User: A helix-borne tyrosine marks this site, with all three heavy-chain binding loops of an antibody Fv gathered around it. It belongs to AlpA, a putative DNA-binding transcriptional regulator from Actinomycetes.

Target: MAAATKSRPRPGYANTDQAAAYLGVAKQTLANWRSTGRGPKFSRRGRVVRYRWADLDAWMAGEQR

Starting Fv, numbered sequentially along each chain: VH: QVQLQQSGAEVKKPGSSVKVSCKASGGTFIFFIISWVRQAPGQGLEWMGGIDLFYDITNYAQKFQGRVTITADESTSTAYMELSSLRSEDTAVYYCAQTIRLHWALDYWGKGTLVTVSS VL: SYVLTQPPSASGTPGQRVAISCSGSNSNLGKYNIHWYQQLPGAAPKLLIYSNNKRRSGVPDRFSGSNSGTSASLAISRLQSEDEADYYCAASKYGDIDTVFGGGTKVTVL

Predicted structure:
């Protein structure tokens, strides 16, 4: 049995740069996903885009399928 | 791109400890997951443990629990693995590797550090 | 304590297809994502396949992976001499930094 440790959702938000670095993808990849309806849930107000850390984790959990 | 630079080869006596370093460049170190994997001569890969810097979680394979300590220094972007109470069967190449959160696989690897344990 | 088992060796001639199995110590392999690593002689491992069947950028499409839920497999079609290497499966679960490696398979190109 592996010594499994479950991540807890972190409150707060990442900007696009932080989200890309966190996921290990290029910033342009996230932008492309936003424009094609793919990728993690995000919020937008004007030009400002942000991602909840919990939504990044939830999206990754779904993508592993 | 992320690069992982490991410290140089070491020769150790039984009963001593070794601490191998893994300096990251590229990416954003505070978001990294770093794993340590060893390979004895002619043998397979063996996961030893890892550290998730963002969530501050450290886990070890049961085989190494109690002998291995994995740490990181954010100011130098360097992870460390220390193995204590060394035995001849600990002679191996020790790799660090970064787990990418998108897929949870070990995507970027250091070149390895040979640790030789002999009397 | 989860164990992954691979055949110790496999071989083929150039142009053939070689498949490597990866079996878990129980029937719950479908709970894991299976990754495949190539290790050329004298080199560090390199990620080939992640998340069961997805190729890492730059990996030729003659490498493919699968996970049936009871067994995983790496297939190398159109085998080439540079494919002679050791291959390892590994299992992980999302959000769990623990990783388990299979024992490795030496592929020989005859």
């Amino acid at each position: 049995m592996a010594a499994a440790t479950k991540s807890r959702p972190r409150p707060g938000y990442a900007n696009t740069d932080q989200a890309a670095a966190y996921l290990g993808v290029a910033k342009q990849t996230l932008a492309n996903w936003r424009s094609t309806g793919r990728g993690p849930k995000f919020s937008r107000r004007g030009r400002v885009v942000r991602y909840r850390w919990a939504d990044l984790d939830a999206w990754m959990a779904g993508e592993q399928r | 791109q992320v690069q992982l630079q490991q410290s140089g080869a070491e020769v150790k006596k039984p009963g001593s400890s070794v601490k191998v370093s893994c300096k990251a460049s590229g990416g954003t170190f505070i978001f990294f997951i770093i794993s340590w994997v060893r390979q004895a001569p002619g043998q397979g890969l063996e996961w030893m443990g890892g550290i998730d810097l963002f969530y501050d979680i450290t886990n070890y394979a049961q085989k190494f629990q109690g002998r291995v300590t994995i740490t990181a220094d954010e100011s130098t972007s360097t992870a460390y693995m220390e193995l204590s109470s060394l035995r001849s069967e600990d002679t191996a190449v020790y790799y660090c590797a970064q787990t990418i959160r998108l897929h949870w696989a070990l995507d970027y690897w250091g070149k390895g550090t040979l640790v030789t344990v002999s009397s | 304590s989860y164990v992954l088992t691979q055949p110790p060796s496999a071989s083929g001639t150039p142009g053939q297809r070689v498949a490597i199995s990866c079996s878990g110590s129980n029937s719950n392999l479908g709970k894991y994502n299976i990754h495949w690593y190539q290790q050329l002689p004298g080199a560090a491992p390199k990620l080939l396949i992640y998340s069961n069947n997805k190729r890492r950028s730059g990996v030729p499409d003659r490498f493919s992976g699968s996970n049936s839920g009871t067994s995983a497999s790496l297939a190398i079609s159109r085998l080439q001499s540079e494919d002679e290497a050791d291959y390892y499966c590994a299992a992980s679960k999302y959000g769990d930094i623990d990783t388990v490696f299979g024992g490795g398979t030496k592929v020989t190109v005859l």

How should I read the results?

Reply: Every structure and outcome here is a model's prediction, with no binding measurements behind it. Each trial is compared with the template, the best design so far.

User: The first trial makes heavy-chain D52→T and R101→Y, with light-chain N33→S and D98→M. What happens?

Reply: Predicted binding is greatly reduced, and no reliable complex emerges. In the template, heavy-chain R101 lies against target Y22, L23 and M60, and light-chain N33 hydrogen-bonds to target Q64. Disturbing either could matter.

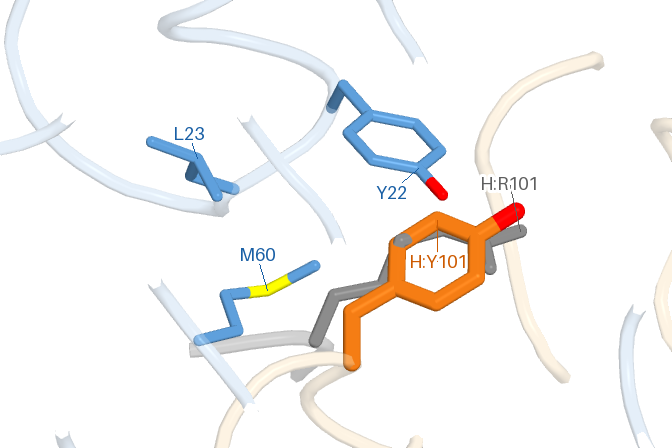
Heavy-chain R101→Y is overlaid on the template pose near target Y22, L23 and M60, with the old side chain gray, the new orange and the target blue. In every panel, a dashed line is a polar contact in that particular model; some don't hold up in repeat predictions, and the text doesn't count them.

User: What about heavy-chain F31→L with light-chain S51→R, Y94→W and D96→W?

Reply: This ranks far lower, with no dependable pose. Heavy-chain F31 nestles among target Q18, A21, Y22 and W53, where leucine may be a poor substitute for a ring. Tryptophan also lacks the hydroxyl that light-chain Y94 offers the backbone of target D57.

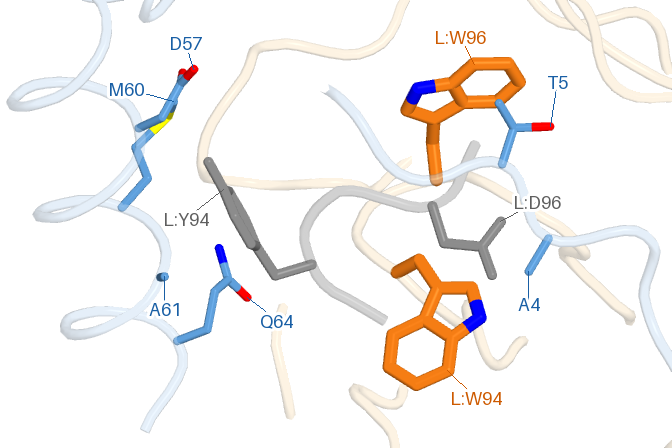
Light-chain Y94→W and D96→W are overlaid near target A4, D57, M60 and Q64.

User: And heavy-chain F31→M with R101→L?

Reply: Computed binding goes down sharply, and the placement is uncertain. Both original residues touch target Y22, so greasy replacements alone may not satisfy that tyrosine.

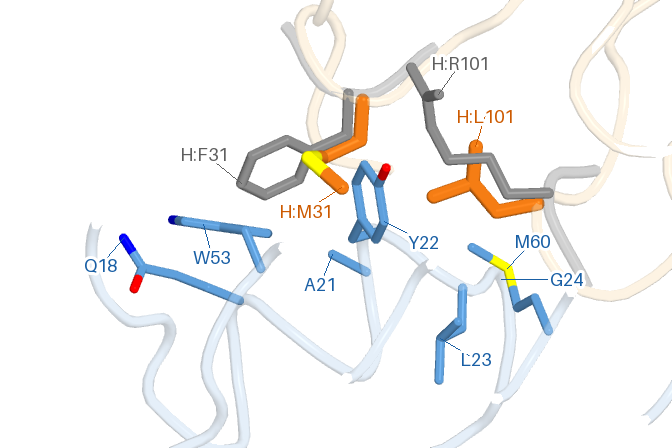
Heavy-chain F31→M and R101→L are overlaid near target Y22, W53 and M60.

User: Next come heavy-chain F31→G, F54→L, I100→L and W104→F.

Reply: The design scores far below the template and has no trustworthy pose. Heavy-chain F31 and F54 both meet target Y22 and W53, and removing both rings plausibly dismantles that aromatic cluster.

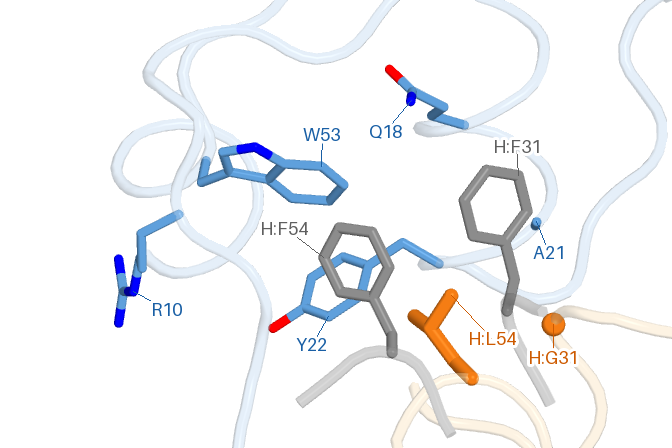
Heavy-chain F54→L and F31→G appear beside target R10, Y22 and W53.

User: How about heavy-chain I100→D and L102→F with light-chain Y94→A and G95→H?

Reply: Predicted binding is much reduced, with no settled docking. Alanine cannot cover target M60 and A61 as light-chain Y94 does, and aspartate brings a charge to where heavy-chain I100 rests on target G24. Either might contribute.

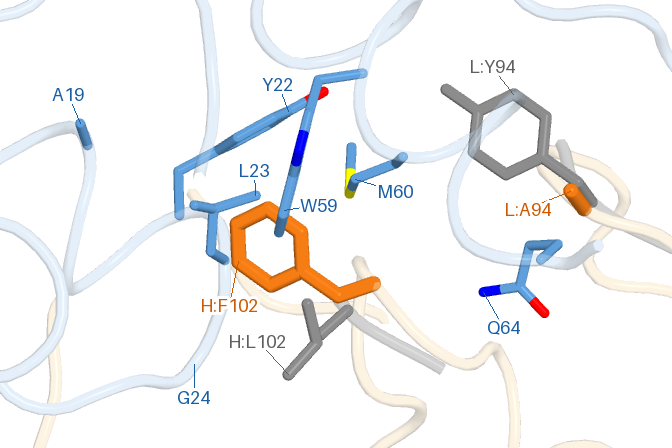
Heavy-chain L102→F and light-chain Y94→A are overlaid near target L23, W59 and M60.

User: Suppose we pair heavy-chain R101→G with light-chain Y94→F?

Reply: That is predicted to weaken binding severely, leaving the pose unresolved. Glycine removes the side chain that spans target Y22, L23 and M60, while phenylalanine removes the hydroxyl facing target D57. This trial cannot separate the two.

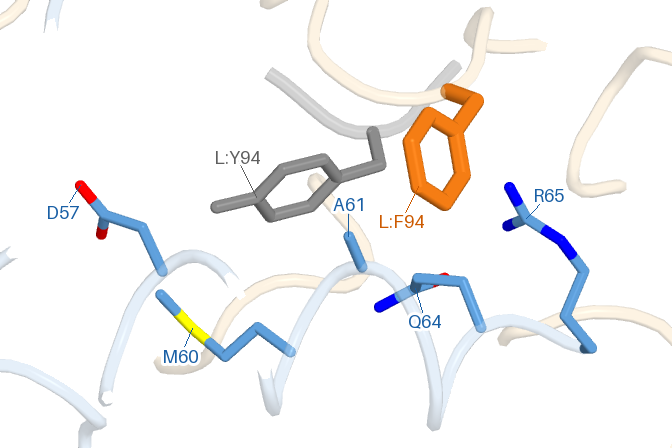
Light-chain Y94→F is overlaid near target D57, M60 and A61.

User: What about heavy-chain F31→Y, I57→T and W104→Q with light-chain Y94→F?

Reply: Predicted binding is improved, and this becomes the template. Heavy-chain Y31 keeps the old ring's neighbors, while T57 and Q104 make no consistent contact. Light-chain F94 gives up the bond to target D57 but still covers target M60 and A61.

The pose moves, letting heavy-chain Y55 hydrogen-bond to target Y22, R101 bond to that tyrosine's backbone, and L102 reach target M60. No single edit earns the credit, but tolerance of light-chain F94 here points to heavy-chain R101→G as the previous trial's likelier problem.

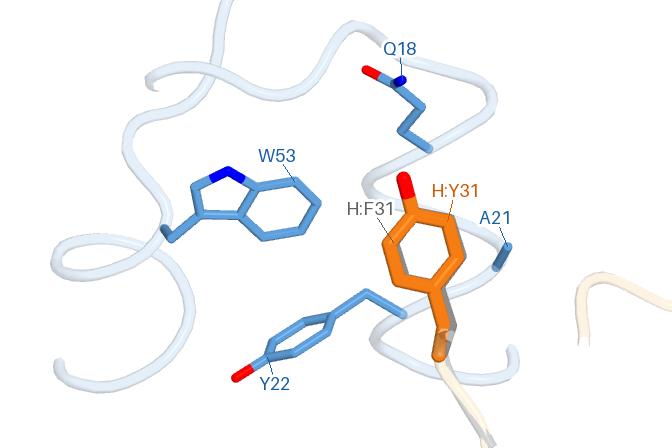
Heavy-chain F31→Y appears beside target Q18, A21, Y22 and W53, with the old binder overlaid on the new pose.

User: Then heavy-chain Y55→W and R101→A?

Reply: Computed binding goes down steeply, without a credible pose. Heavy-chain Y55 hydrogen-bonds to target Y22 and D57, which tryptophan probably cannot reproduce, and alanine strips away the long side chain at heavy-chain 101.

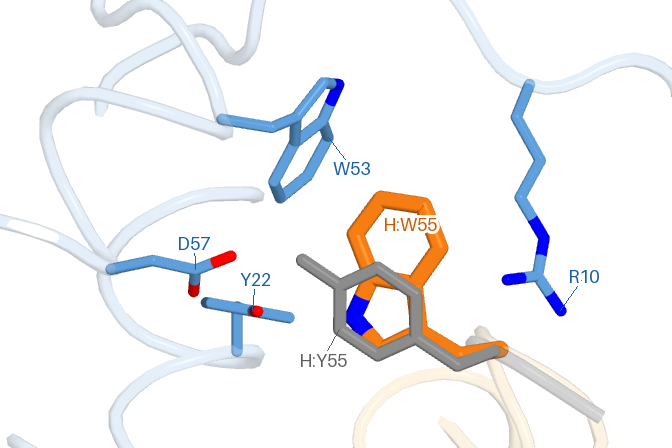
Heavy-chain Y55→W is overlaid near target R10, Y22, W53 and D57.

User: And heavy-chain Y31→S, D56→G, R101→K and L102→H?

Reply: It ranks far lower, and the model cannot place it reliably. Lysine preserves the charge, but serine removes the ring beside target Y22, and histidine brings polarity toward target W59 and M60. We cannot tell whether lysine alone would serve.

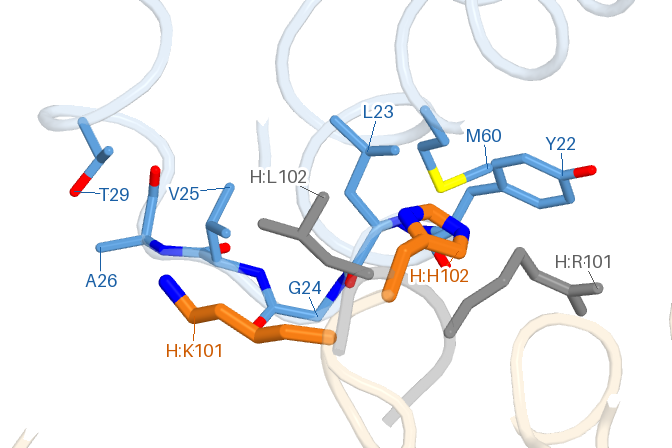
Heavy-chain L102→H and R101→K are overlaid near target Y22, L23 and M60.

User: What do heavy-chain L53→A, D56→K and L102→F do with light-chain F94→Y?

Reply: Predicted binding is essentially unchanged, so the template stays. In a shifted pose, heavy-chain F102 keeps the backbone bond with target L23 and lies against target L23, V25, W33 and W59. Light-chain Y94 regains its bond to target D57.

However, heavy-chain 53 and 56 let go of target K6, and heavy-chain Y55 loses its bond to target Y22. Gains and losses may cancel.

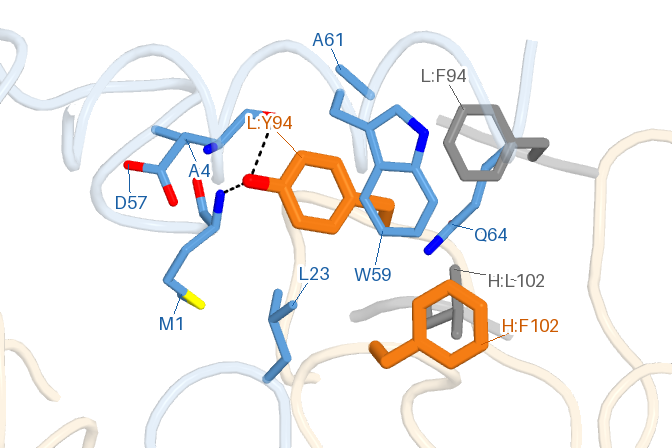
Heavy-chain L102→F and light-chain F94→Y appear beside target L23, D57 and W59.

User: Now heavy-chain F54→V, R101→I and L102→M with light-chain F94→K?

Reply: This scores far below the template, with no firm pose. Valine removes a ring from target R10, Y22 and W53, isoleucine cannot match arginine's reach, and lysine puts charge beside nonpolar target M60 and A61. Each is a plausible cost.

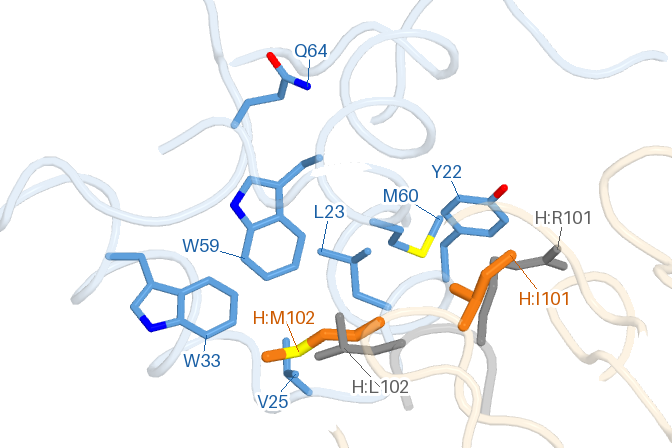
Heavy-chain L102→M and R101→I appear beside target Y22, W59 and M60.

User: What about heavy-chain T28→D and F32→W?

Reply: The pair is predicted to strengthen binding and joins the template. Both new residues only graze target A21, so their contacts explain little. Elsewhere, heavy-chain I51 meets target A3 and heavy-chain D56 bonds to the backbone of target A4, suggesting an indirect effect.

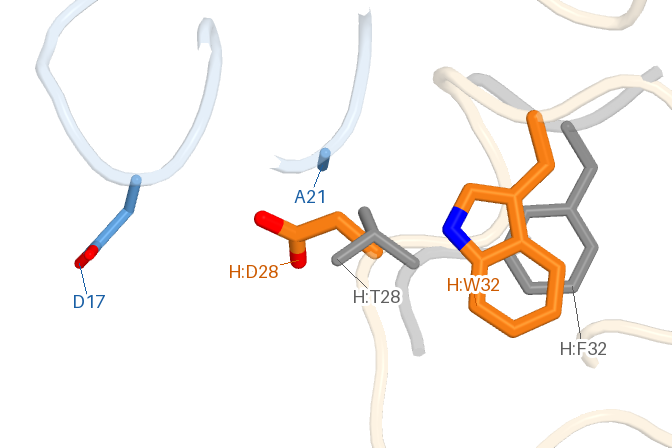
Heavy-chain T28→D and F32→W appear beside target D17 and A21.

User: And heavy-chain Y31→W with D56→R?

Reply: Computed binding goes down. Tryptophan keeps the same neighbors but loses the hydrogen bond that heavy-chain Y31 now makes to target Q18. Heavy-chain R56 trades the backbone bond to target A4 for one to K6, and approaches the like charge of target R8. These changes may outweigh a new salt bridge between heavy-chain E74 and target R8.

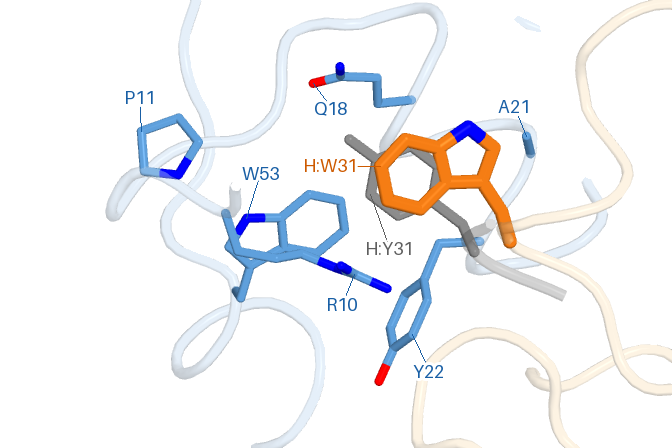
Heavy-chain Y31→W appears beside target Q18, A21, Y22 and W53.

User: How do heavy-chain Y31→F and L102→W fare?

Reply: They rank far lower, with no convincing pose. Phenylalanine cannot hydrogen-bond to target Q18, though the starting design docks with it. That makes tryptophan the stronger suspect, perhaps too bulky beside target W59 and M60.

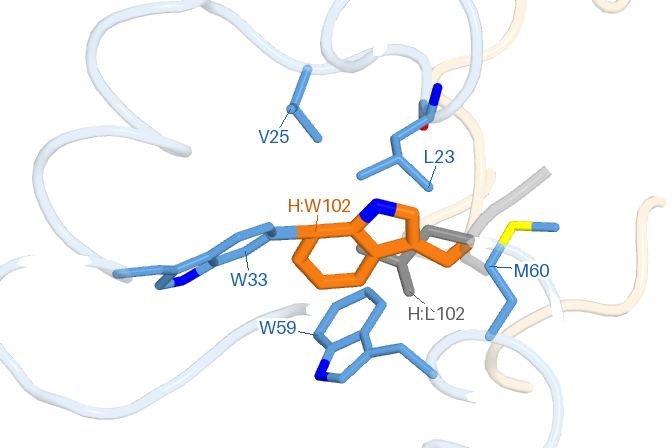
Heavy-chain L102→W appears beside target L23, W33, W59 and M60.

User: What of heavy-chain D28→Y, I30→D, D56→W and R101→M?

Reply: Predicted binding is drastically reduced, and the docking is uncertain. Methionine lacks arginine's hydrogen-bonding tip for the backbone of target Y22. The edits also disturb heavy-chain I30 against target R8 and heavy-chain D56 against target A4 and K6, so the blame is unclear.

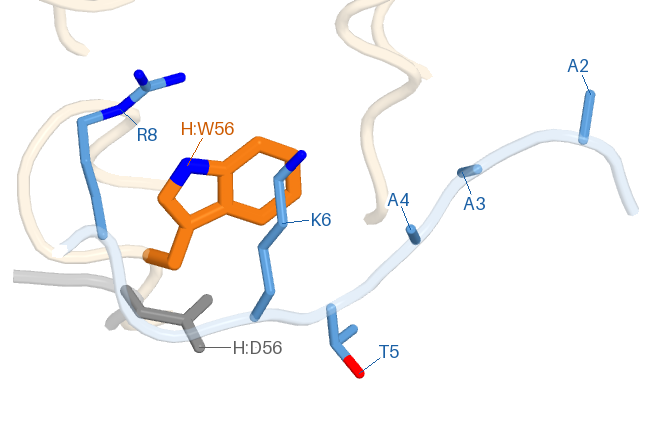
Heavy-chain D56→W appears beside target A4, K6 and R8.

User: And heavy-chain T99→L with I100→H?

Reply: This scores above the template and replaces it. Heavy-chain H100 keeps isoleucine's contact with target G24 and adds a hydrogen bond to its backbone, a sensible way to engage a glycine. Heavy-chain L99 has no lasting target contact but could shape the loop.

As the pose adjusts, heavy-chain R101 and Q104 engage target Q64 and heavy-chain D28 settles against target A21. The binder gives up its contact with target A3 and hydrogen bonds to target K6 and Y22.

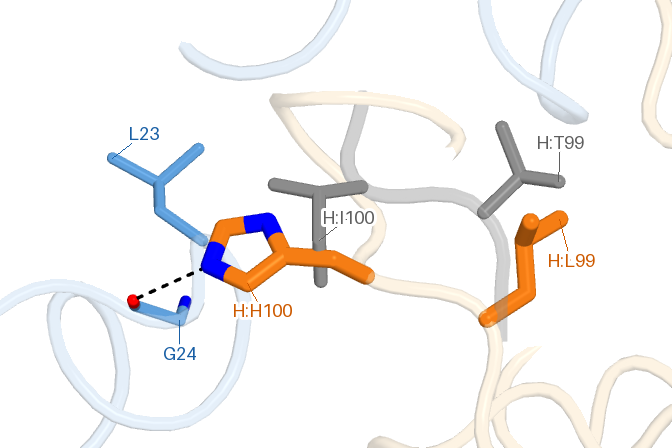
Heavy-chain I100→H and T99→L appear beside target L23 and G24.

User: What about heavy-chain H100→E and L102→P?

Reply: Computed binding goes down a long way. The pose shifts, and glutamate loses target G24, merely brushing target L23. Proline still reaches target M60 and Q64 but leaves W59, and it may also constrain the loop.

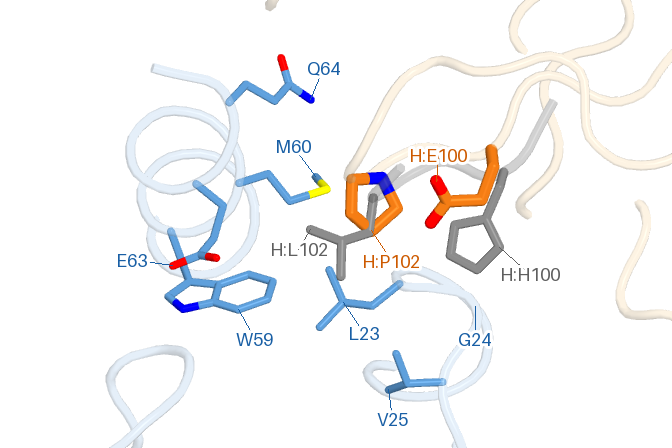
Heavy-chain L102→P and H100→E appear beside target G24, W59 and M60.

User: And heavy-chain H100→N with light-chain N33→I?

Reply: These are predicted to weaken binding. Heavy-chain N100 preserves the bond to target G24, and heavy-chain L102 regains a backbone bond with target L23. Light-chain I33, however, loses asparagine's bond to the backbone of target Q64. That is the likelier cost, though the edits are not tested separately.

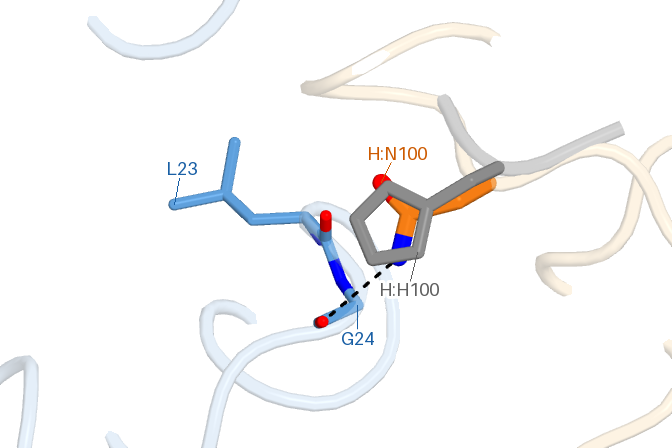
Heavy-chain H100→N appears beside target L23 and G24.

User: Which design comes out best overall?

Reply: The one carrying heavy-chain T28→D, F31→Y, F32→W, I57→T, T99→L, I100→H and W104→Q, plus light-chain Y94→F. It ranks far higher than the start, with a confidently predicted interface.

Its sequence: VH: QVQLQQSGAEVKKPGSSVKVSCKASGGDFIYWIISWVRQAPGQGLEWMGGIDLFYDTTNYAQKFQGRVTITADESTSTAYMELSSLRSEDTAVYYCAQLHRLHQALDYWGKGTLVTVSS VL: SYVLTQPPSASGTPGQRVAISCSGSNSNLGKYNIHWYQQLPGAAPKLLIYSNNKRRSGVPDRFSGSNSGTSASLAISRLQSEDEADYYCAASKFGDIDTVFGGGTKVTVL

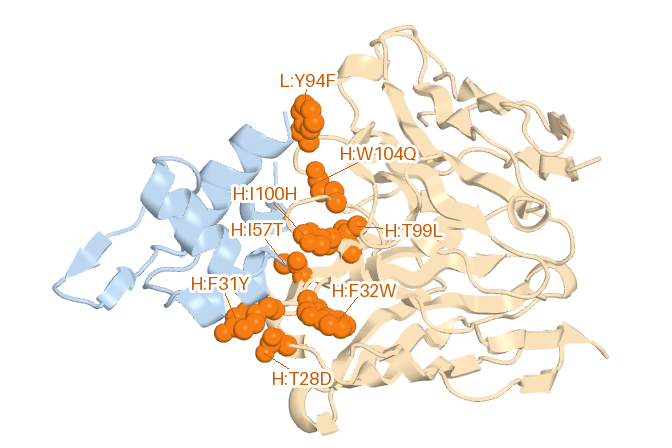
The final complex shows the target in pale blue, the binder in pale orange and the changed side chains as orange spheres.

User: So what does this target want from a binder?

Reply: With the caution that every trial combines edits, the predictions favor aromatic rings at heavy-chain 31 and 54 around target Y22 and W53. Tyrosine at heavy-chain 31 also bonds to target Q18, and at 55 to target D57. They favor keeping heavy-chain R101 across target Y22 and M60, since every design replacing it ranks far lower.

Heavy-chain 100 suits a hydrogen-bond donor such as histidine for the backbone of target G24. Heavy-chain 102 suits leucine, or possibly phenylalanine, beside target W59. On the light chain, the predictions favor N33 bonding to target Q64, and phenylalanine or tyrosine at 94 against the target's C-terminal end.

They argue against losing those rings, placing an acid at heavy-chain 100, using tryptophan or proline at heavy-chain 102, or bringing arginine close to target R8.